# Swapping side chains in a minibinder against a bacterial nucleotidyltransferase family protein

The target is a bacterial nucleotidyltransferase family protein.

Target sequence: MRAFAEAEVRFLVVGAYAVALHARPRATGDLDLWVEPTPENAARVMKALREFGAPLDQVTESDFSRPGTVFQLGLAPRRIDLLTRLTGLTFSEAWEDRVKARLGPCEVDFIGKSSLVKNKRATGRPRDLLDLELLEDT

Starting minibinder: NIFFYIFKINGLPFVFLKFQLDEDDEEEYEELQKEFDKATKELEKEYDEEEIEKFMESMILSFLAALAGLQ

Predicted starting complex, target first:
Amino acid sequence: MRAFAEAEVRFLVVGAYAVALHARPRATGDLDLWVEPTPENAARVMKALREFGAPLDQVTESDFSRPGTVFQLGLAPRRIDLLTRLTGLTFSEAWEDRVKARLGPCEVDFIGKSSLVKNKRATGRPRDLLDLELLEDT
Amino acid sequence: NIFFYIFKINGLPFVFLKFQLDEDDEEEYEELQKEFDKATKELEKEYDEEEIEKFMESMILSFLAALAGLQ
Repeated sequence: MRAFAEAEVRFLVVGAYAVALHARPRATGDLDLWVEPTPENAARVMKALREFGAPLDQVTESDFSRPGTVFQLGLAPRRIDLLTRLTGLTFSEAWEDRVKARLGPCEVDFIGKSSLVKNKRATGRPRDLLDLELLEDT
Repeated sequence: NIFFYIFKINGLPFVFLKFQLDEDDEEEYEELQKEFDKATKELEKEYDEEEIEKFMESMILSFLAALAGLQ
């Protein structure tokens, strides 16, 4: 019974992949994952990173137990980002309007459209305003 | 604290970056992304782009499965 020993990480797909889900598909960018910044979820994140083979010498549970840490791993043109904060809202707020969708062969949770709009308005950079146009056009 | 590493998974080099953003420091974030891109761009010169893309796709799927508890 792996389900109890392998409790799922709470995370949301955000960023370019979420924009593509809620608006028009566009060229893929980095994979941005927002993980719930709590002690319980941090332990699950560490377990997943260990299984992935990431270098854990400089990463601790406390890095993921509260908002603020950004973890990036990759080799261009591909990168995976783990975020613990998104400007404009809390994880709890975003979790409530999450939507399930397919990313490759996996069904995972995506940030909801309303929450994504909130984030883009709060950051307000030129690229974010362009994403807002796409999102509000649908 | 900023931690910047190069390590190998299956013989391929990866750039790893960890940092803390306490406030809404958009300029600092952008500068860190430029540094990340520089490091990865230099490493890519030594490797076949098609091999990297295939490997990264496999790694992304493995990582999603680990996060979802499907292993």

Every structure and binding effect described here is a computational prediction, not a measurement.

## F16A/Q20R/T40S

Modelled with the target, the F16A/Q20R/T40S variant is seemingly a stronger binder than the starting design and becomes the incumbent. In the binder's second strand, Ala16 keeps only target Phe71 of the old ring's partners. Loop residue Arg20 retains a hydrogen bond to target Thr69 and adds one to the Pro67 backbone, while Ser40 in the first helix gains one to target Ala76. These bonds may outweigh both the lost packing and Arg20's approach to the like-charged target Arg66.

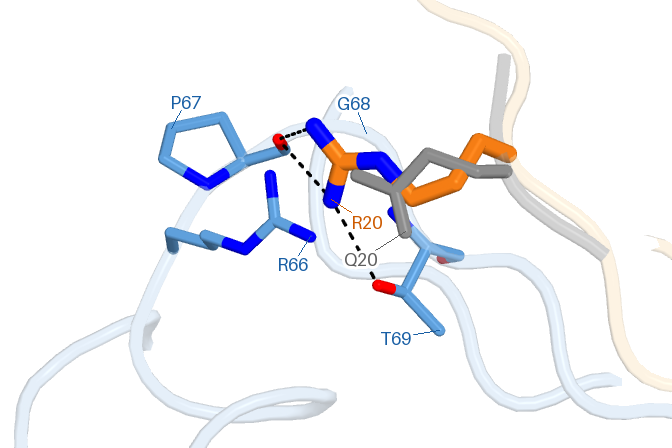
Q20R beside target Arg66, Pro67, Gly68 and Thr69, with the old side chain gray, the new one orange and target residues blue. These views use one predicted model apiece and draw its polar contacts as dashes; the description keeps to bonds found in a majority of the models.

## F19V/F63Y/A65L

The predicted effect of F19V/F63Y/A65L is strongly unfavorable. The model cannot place this variant reliably, so only the old contacts offer clues. Phe63, in the binder's second helix, normally sits among target Leu33, Leu49, Phe52, Ile80 and Leu82, a greasy pocket that may not accommodate a hydroxyl. Losing the binder's Phe19 ring or enlarging Ala65 could also matter.

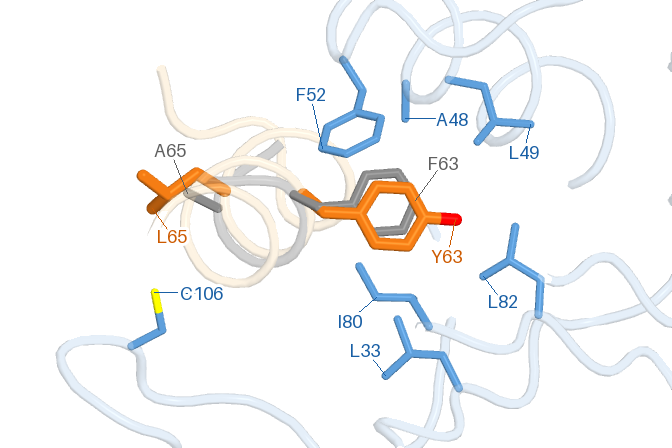
F63Y and A65L with target Leu33, Ala48, Leu49, Phe52, Ile80, Leu82 and Cys106.

## Q33H/M56Q/L67I

Q33H/M56Q/L67I underperforms the incumbent in the prediction. The binder's Gln33 hydrogen-bonds to target Gln72 and Arg79, but histidine keeps only Arg79. Gln56 gains backbone bonds to target Leu75 and Ala76, while the salt bridge from binder Glu53 to target Arg78 disappears. Ile67 reaches target Leu33 but gives up a backbone bond to Val9. No single culprit stands out.

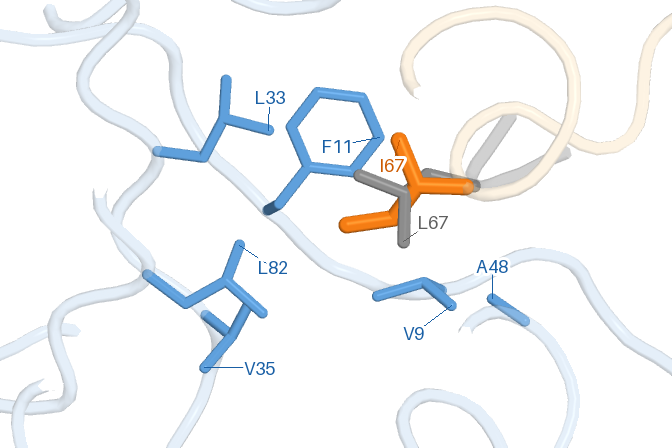
L67I with target Val9, Phe11, Leu33, Val35, Ala48 and Leu82.

## F3Y/L17M/R20H

Our model suggests that F3Y/L17M/R20H leaves recognition about unchanged, so the incumbent stays. The binder's position 3 only grazes target Gln58 with either ring, and Met17 preserves the backbone pairing with target Gln72. His20 loses the hydrogen bond to target Thr69 but eases the charge conflict with Arg66, perhaps an even trade.

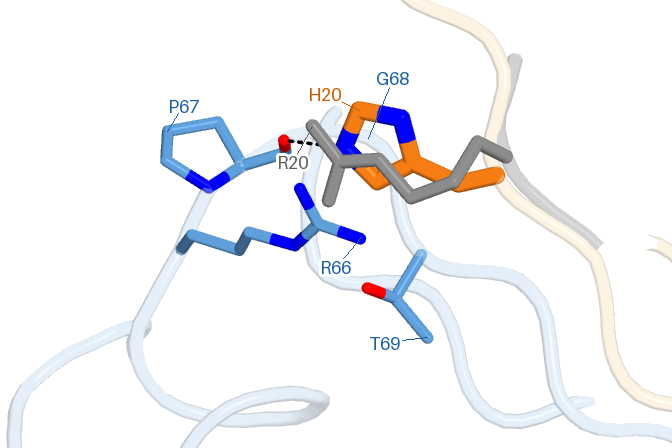
R20H with target Arg66, Pro67, Gly68 and Thr69.

## F14V/L61V/S62D

Incorporating F14V/L61V/S62D is expected to boost affinity, and all three swaps carry forward. The binder's Val14, a residue well suited to strands, touches target Leu73 as well as Gly74. Val61 still meets target Pro105, and Asp62 rests against target Phe52, where serine had no consistent partner. Binder Phe63 also reaches target Leu73, hinting at a closer fit.

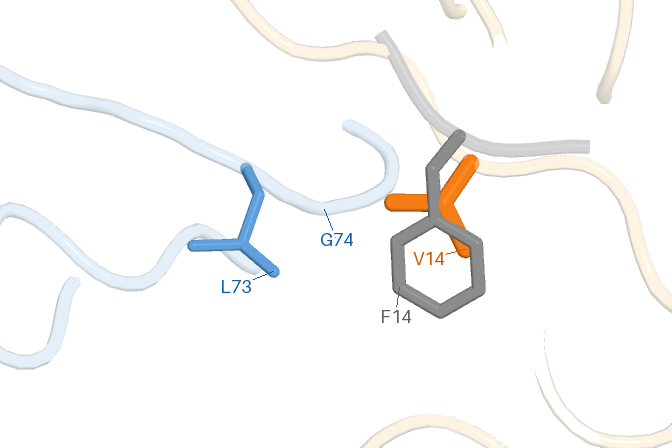
F14V with target Leu73 and Gly74.

## L17F/R20I/F63N

The modelled L17F/R20I/F63N variant looks like a far weaker binder. The binder's Phe17 keeps its backbone pairing, but Ile20 loses the hydrogen bonds to target Pro67 and Thr69. Small, polar Asn63 touches only target Phe52 and Ile80, leaving much of the pocket empty. Both polar replacements at 63 accompany large drops, which points to that position, though neither is tested alone.

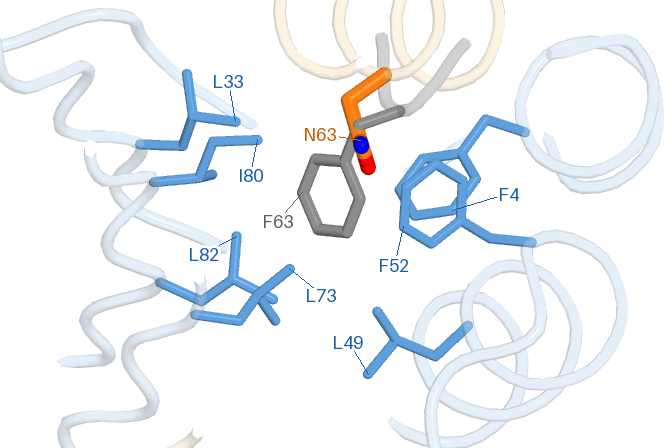
F63N with target Phe4, Leu33, Leu49, Phe52, Leu73, Ile80 and Leu82.

## L43I/L67I

The computed effect of L43I/L67I is favorable, making it the incumbent. The binder's Ile43 lies against target Leu75 as leucine did. Ile67 again sacrifices the backbone bond to target Val9, but extends its hydrophobic contacts from Val9 and Phe11 to Leu33 and Ala48. This suggests that the earlier Q33H/M56Q/L67I loss came from the other swaps.

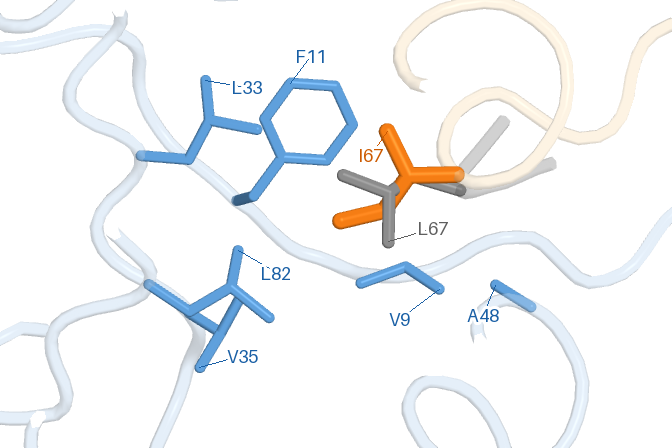
L67I among target Val9, Phe11, Leu33, Val35, Ala48 and Leu82.

## E53D/A68Y/Q71Y

E53D/A68Y/Q71Y is predicted to fall short of the incumbent. The binder's Asp53 still pairs with target Arg78, and Tyr71 merely brushes target Glu51. Tyr68 spreads across target Glu6, Ala7, Phe11 and Val108, but neighboring binder Ile67 loses target Leu33 and Ala48. The new bulk may lever the helix end out of its seat.

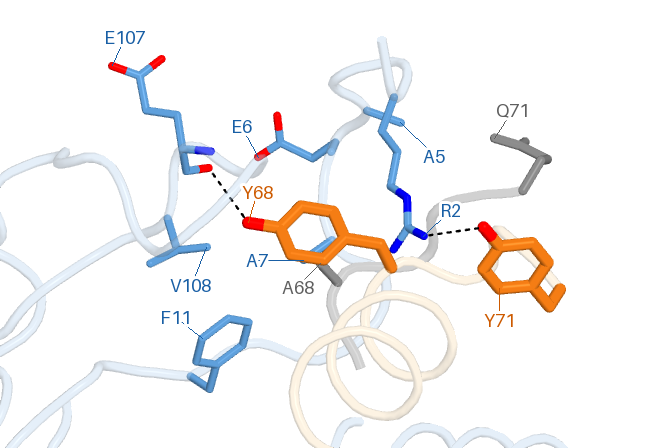
A68Y and Q71Y with target Arg2, Ala5, Glu6, Ala7, Phe11, Glu107 and Val108.

## F3Y/D22P/E44K

Our model suggests that F3Y/D22P/E44K enhances recognition, and it takes over as incumbent. The binder's Tyr3 and Pro22 make only glancing contact, though proline may stiffen its loop. The clearest gain is in the first helix, where Glu44 hardly engaged the target. Lys44 lays its long chain against target Leu75 and hydrogen-bonds to the Ala76 backbone.

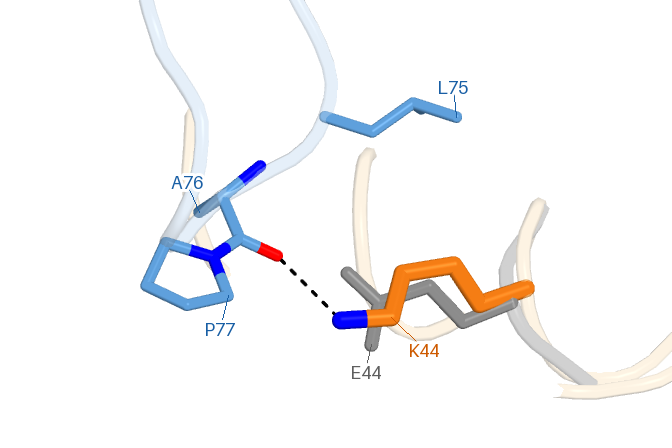
E44K with target Leu75, Ala76 and Pro77.

## Q33R/D37S/V61L

Introducing Q33R/D37S/V61L is expected to reduce affinity sharply. The binder's Arg33 forms a salt bridge with target Asp30, but abandons the hydrogen bonds to Gln72 and Arg79 and puts positive charge beside the latter. That seems a poor exchange. Binder Ser37 and Leu61 also loosen their hold on target Ala76 and Pro105, respectively.

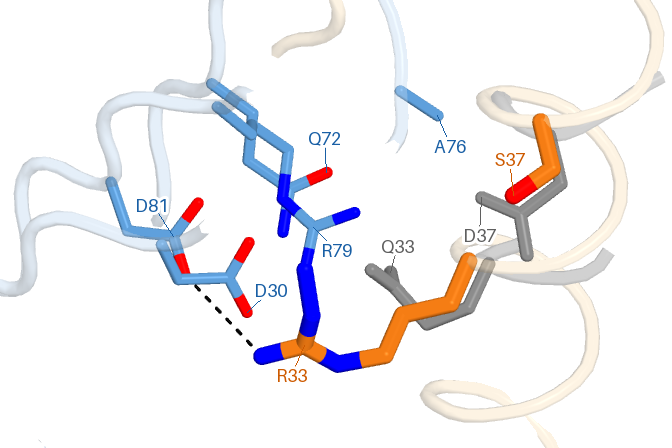
Q33R and D37S with target Asp30, Gln72, Ala76, Arg79 and Asp81.

## F7M

In the modelled complex, F7M appears to bind more strongly and becomes the incumbent. Here the credit belongs to one swap. Phe7, in the binder's first strand, touched target Pro55 and Leu73, whereas methionine touches Pro55 and Phe71. Its flexible chain may let the strands settle better, since binder Ile9 now reaches target Ala54 and binder Val14 reaches target Leu75.

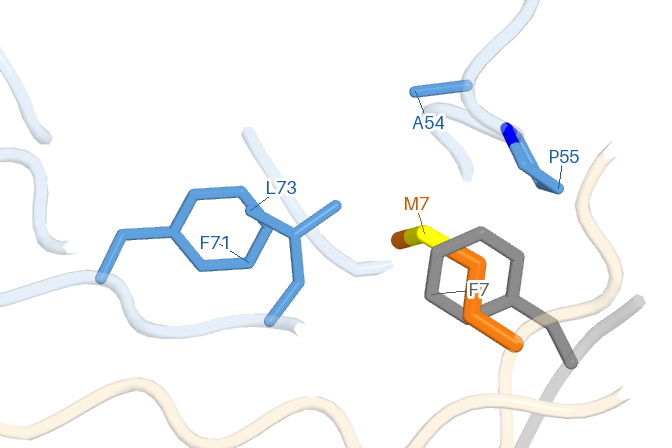
F7M with target Ala54, Pro55, Phe71 and Leu73.

## F19Y/D37N/E53D

The predicted effect of F19Y/D37N/E53D is neutral, and the incumbent remains. The binder's Tyr19 preserves both backbone pairing and side-chain contact with target Val70, and Asn37 still meets target Ala76. Asp53 falls away from target Arg78, so that salt bridge seems dispensable here.

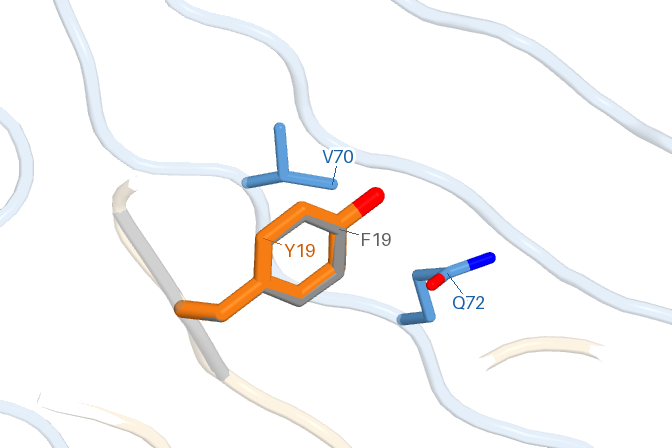
F19Y with target Val70 and Gln72.

## I6T/F19Y/S58E

I6T/F19Y/S58E roughly matches the incumbent in the prediction and is not kept. The binder's positions 6 and 58 have no lasting target contact before or after. Tyr19 again does phenylalanine's job at target Val70, suggesting room for a hydroxyl but no reward for it.

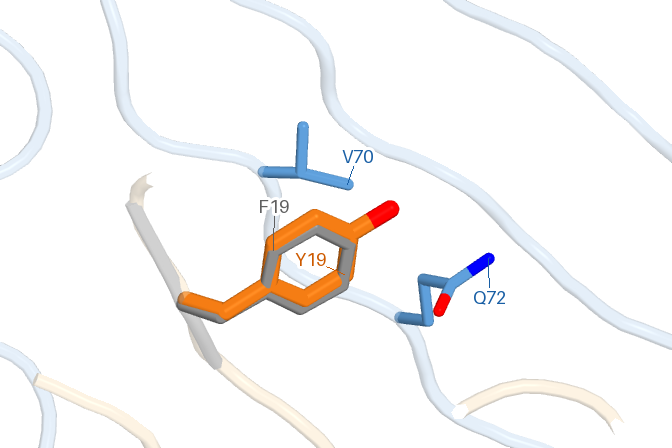
F19Y beside target Val70 and Gln72.

## M7F/F19Y

Our model suggests that M7F/F19Y hinders recognition. Restoring the binder's Phe7 loses its position's contact with target Phe71, along with the neighboring contacts to target Ala54 and Leu75. Tyr19 behaves as in the neutral variants, so the reversal at position 7 is the likely cause.

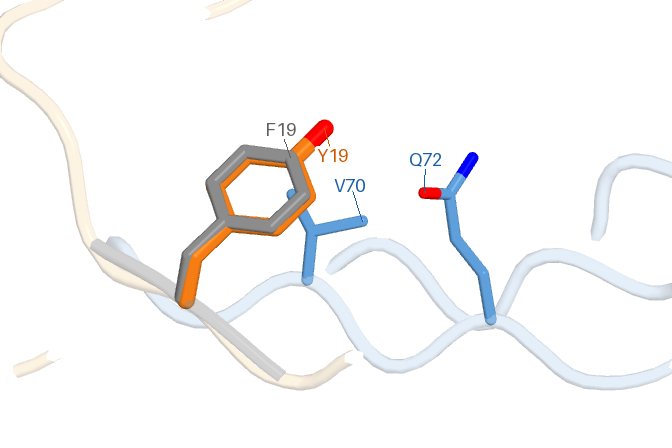
F19Y next to target Val70 and Gln72.

## P13D/A16K/I67V

Incorporating P13D/A16K/I67V is expected to lower affinity. The binder's Asp13 stays peripheral, while Lys16 hydrogen-bonds to the backbone of target Pro55 and Asp57 but brings a charge beside hydrophobic Phe71 and Leu73. Binder Val67 recovers the backbone bond to target Val9 yet cannot reach Leu33 or Ala48. Extra hydrogen bonds seem not to compensate for poorer nonpolar fit.

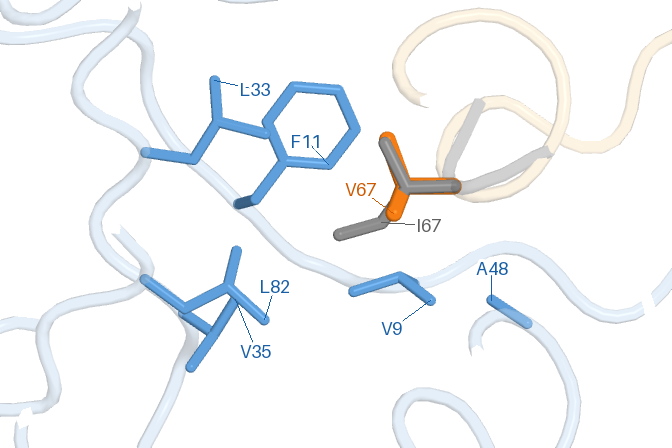
I67V with target Val9, Phe11, Leu33, Val35, Ala48 and Leu82.

## Y3N/I9W/P13F

The modelled Y3N/I9W/P13F variant is seemingly a weaker binder. The binder's Asn3 gains a hydrogen bond to target Gln58, and Phe13 only skims target Leu75. Trp9 keeps target Phe52 but loses Ala54. Its bulk may shift the strands, as binder Lys18 also parts from target Phe71.

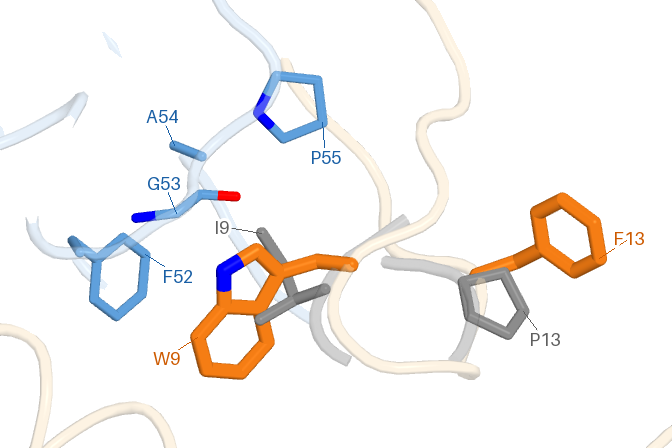
I9W and P13F with target Phe52, Gly53, Ala54 and Pro55.

## E57D

The computed effect of E57D is neutral, so it is not adopted. The binder's Asp57 makes a salt bridge with target Arg78, which glutamate scarcely reached, but binder Ile60 loses contact with that arginine. With binder Glu53 already paired there, a second acid may have little to add.

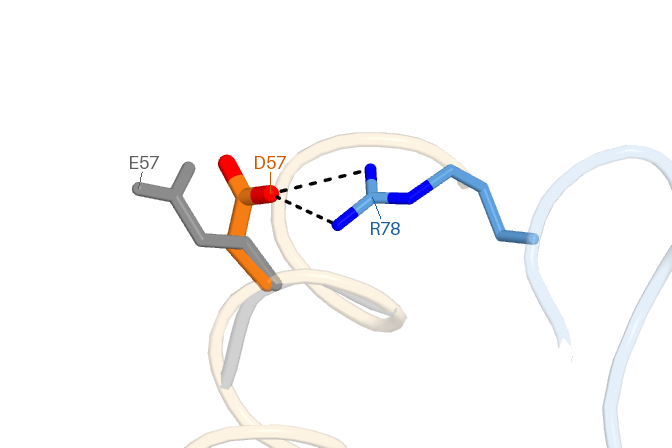
E57D with target Arg78.

## L17G/F36M/E53V

L17G/F36M/E53V is predicted to trail the incumbent. Phe36, in the binder's first helix, covers target Gln72, Leu73, Gly74, Ala76 and Arg79, whereas methionine retains only Gln72. Binder Gly17 keeps its backbone bond but has no side chain to support the interface, and Val53 drops the salt bridge to target Arg78. Each could contribute.

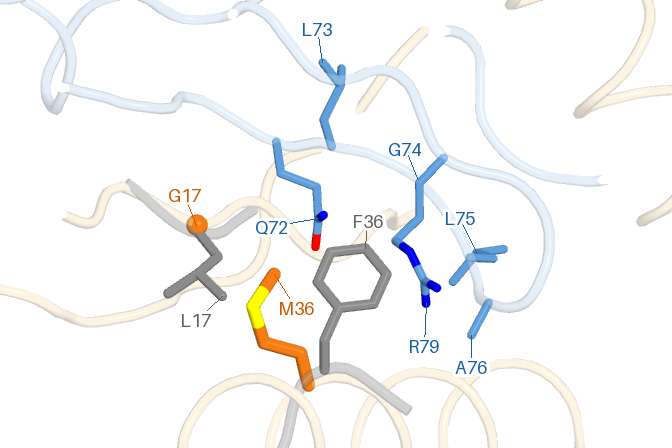
F36M and L17G with target Gln72, Leu73, Gly74, Leu75, Ala76 and Arg79.

## L21F/F36H

Our model suggests that L21F/F36H weakens recognition. The binder's Phe21 loses the backbone hydrogen bond to target Arg85, and His36 touches only target Gln72 and Arg79. Both replacements at 36 cover less surface, suggesting that this spot suits a broad, nonpolar ring.

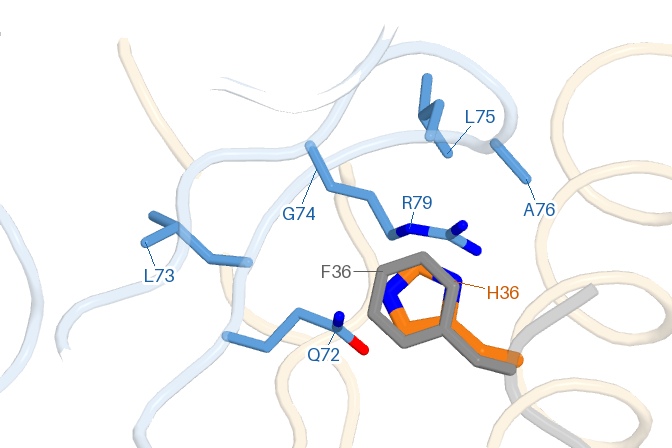
F36H with target Gln72, Leu73, Gly74, Leu75, Ala76 and Arg79.

## The resulting design

The best design is the incumbent established by F7M. It carries F3Y/F7M/F14V/F16A/Q20R/D22P/T40S/L43I/E44K/L61V/S62D/L67I and is predicted to bind far better than the start, with a confidently modelled interface.

Final sequence: NIYFYIMKINGLPVVALKFRLPEDDEEEYEELQKEFDKASKEIKKEYDEEEIEKFMESMIVDFLAAIAGLQ

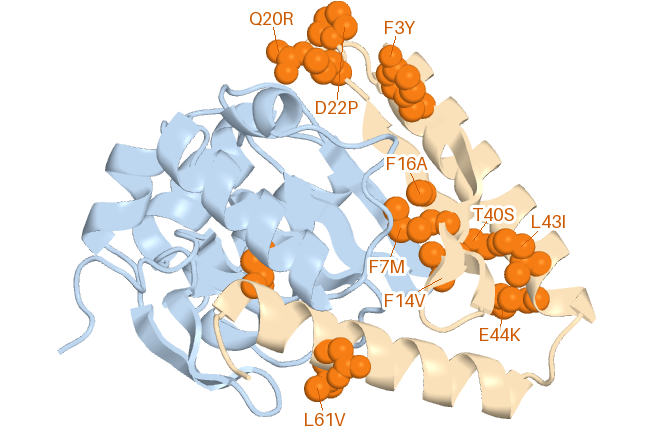
The whole final complex, with the target pale blue, the binder pale orange and side chains that differ from the start as orange spheres.

## What this target wants

The predictions favor a binder strand whose Val15, Leu17 and Phe19 pair through their backbones with target Gly74, Gln72 and Val70. Nearby, binder Lys18 bridges to target Asp63, and position 19 accepts phenylalanine or tyrosine. Flexible methionine beats phenylalanine at binder position 7, the only gain traced to a single swap. Other preferences are inferred from combinations, including modest nonpolar side chains at 9, 14 and 16 and a hydrogen-bond donor at 20.

On the binder's second helix, the predictions favor Phe63 filling the target's hydrophobic pocket and Ile67 reaching target Leu33 and Ala48. On the first helix, they favor neutral Gln33 bonding to target Gln72 and Arg79, Phe36 covering the adjoining surface, and Ser40 and Lys44 bonding to the target's Ala76 backbone.

They argue against polar groups at binder position 63, positive charge at 16 or 33, large rings at 9 or 68, and shrinking 36 or 67. An added salt bridge or hydrogen bond often brings no predicted benefit when existing packing is lost along the way.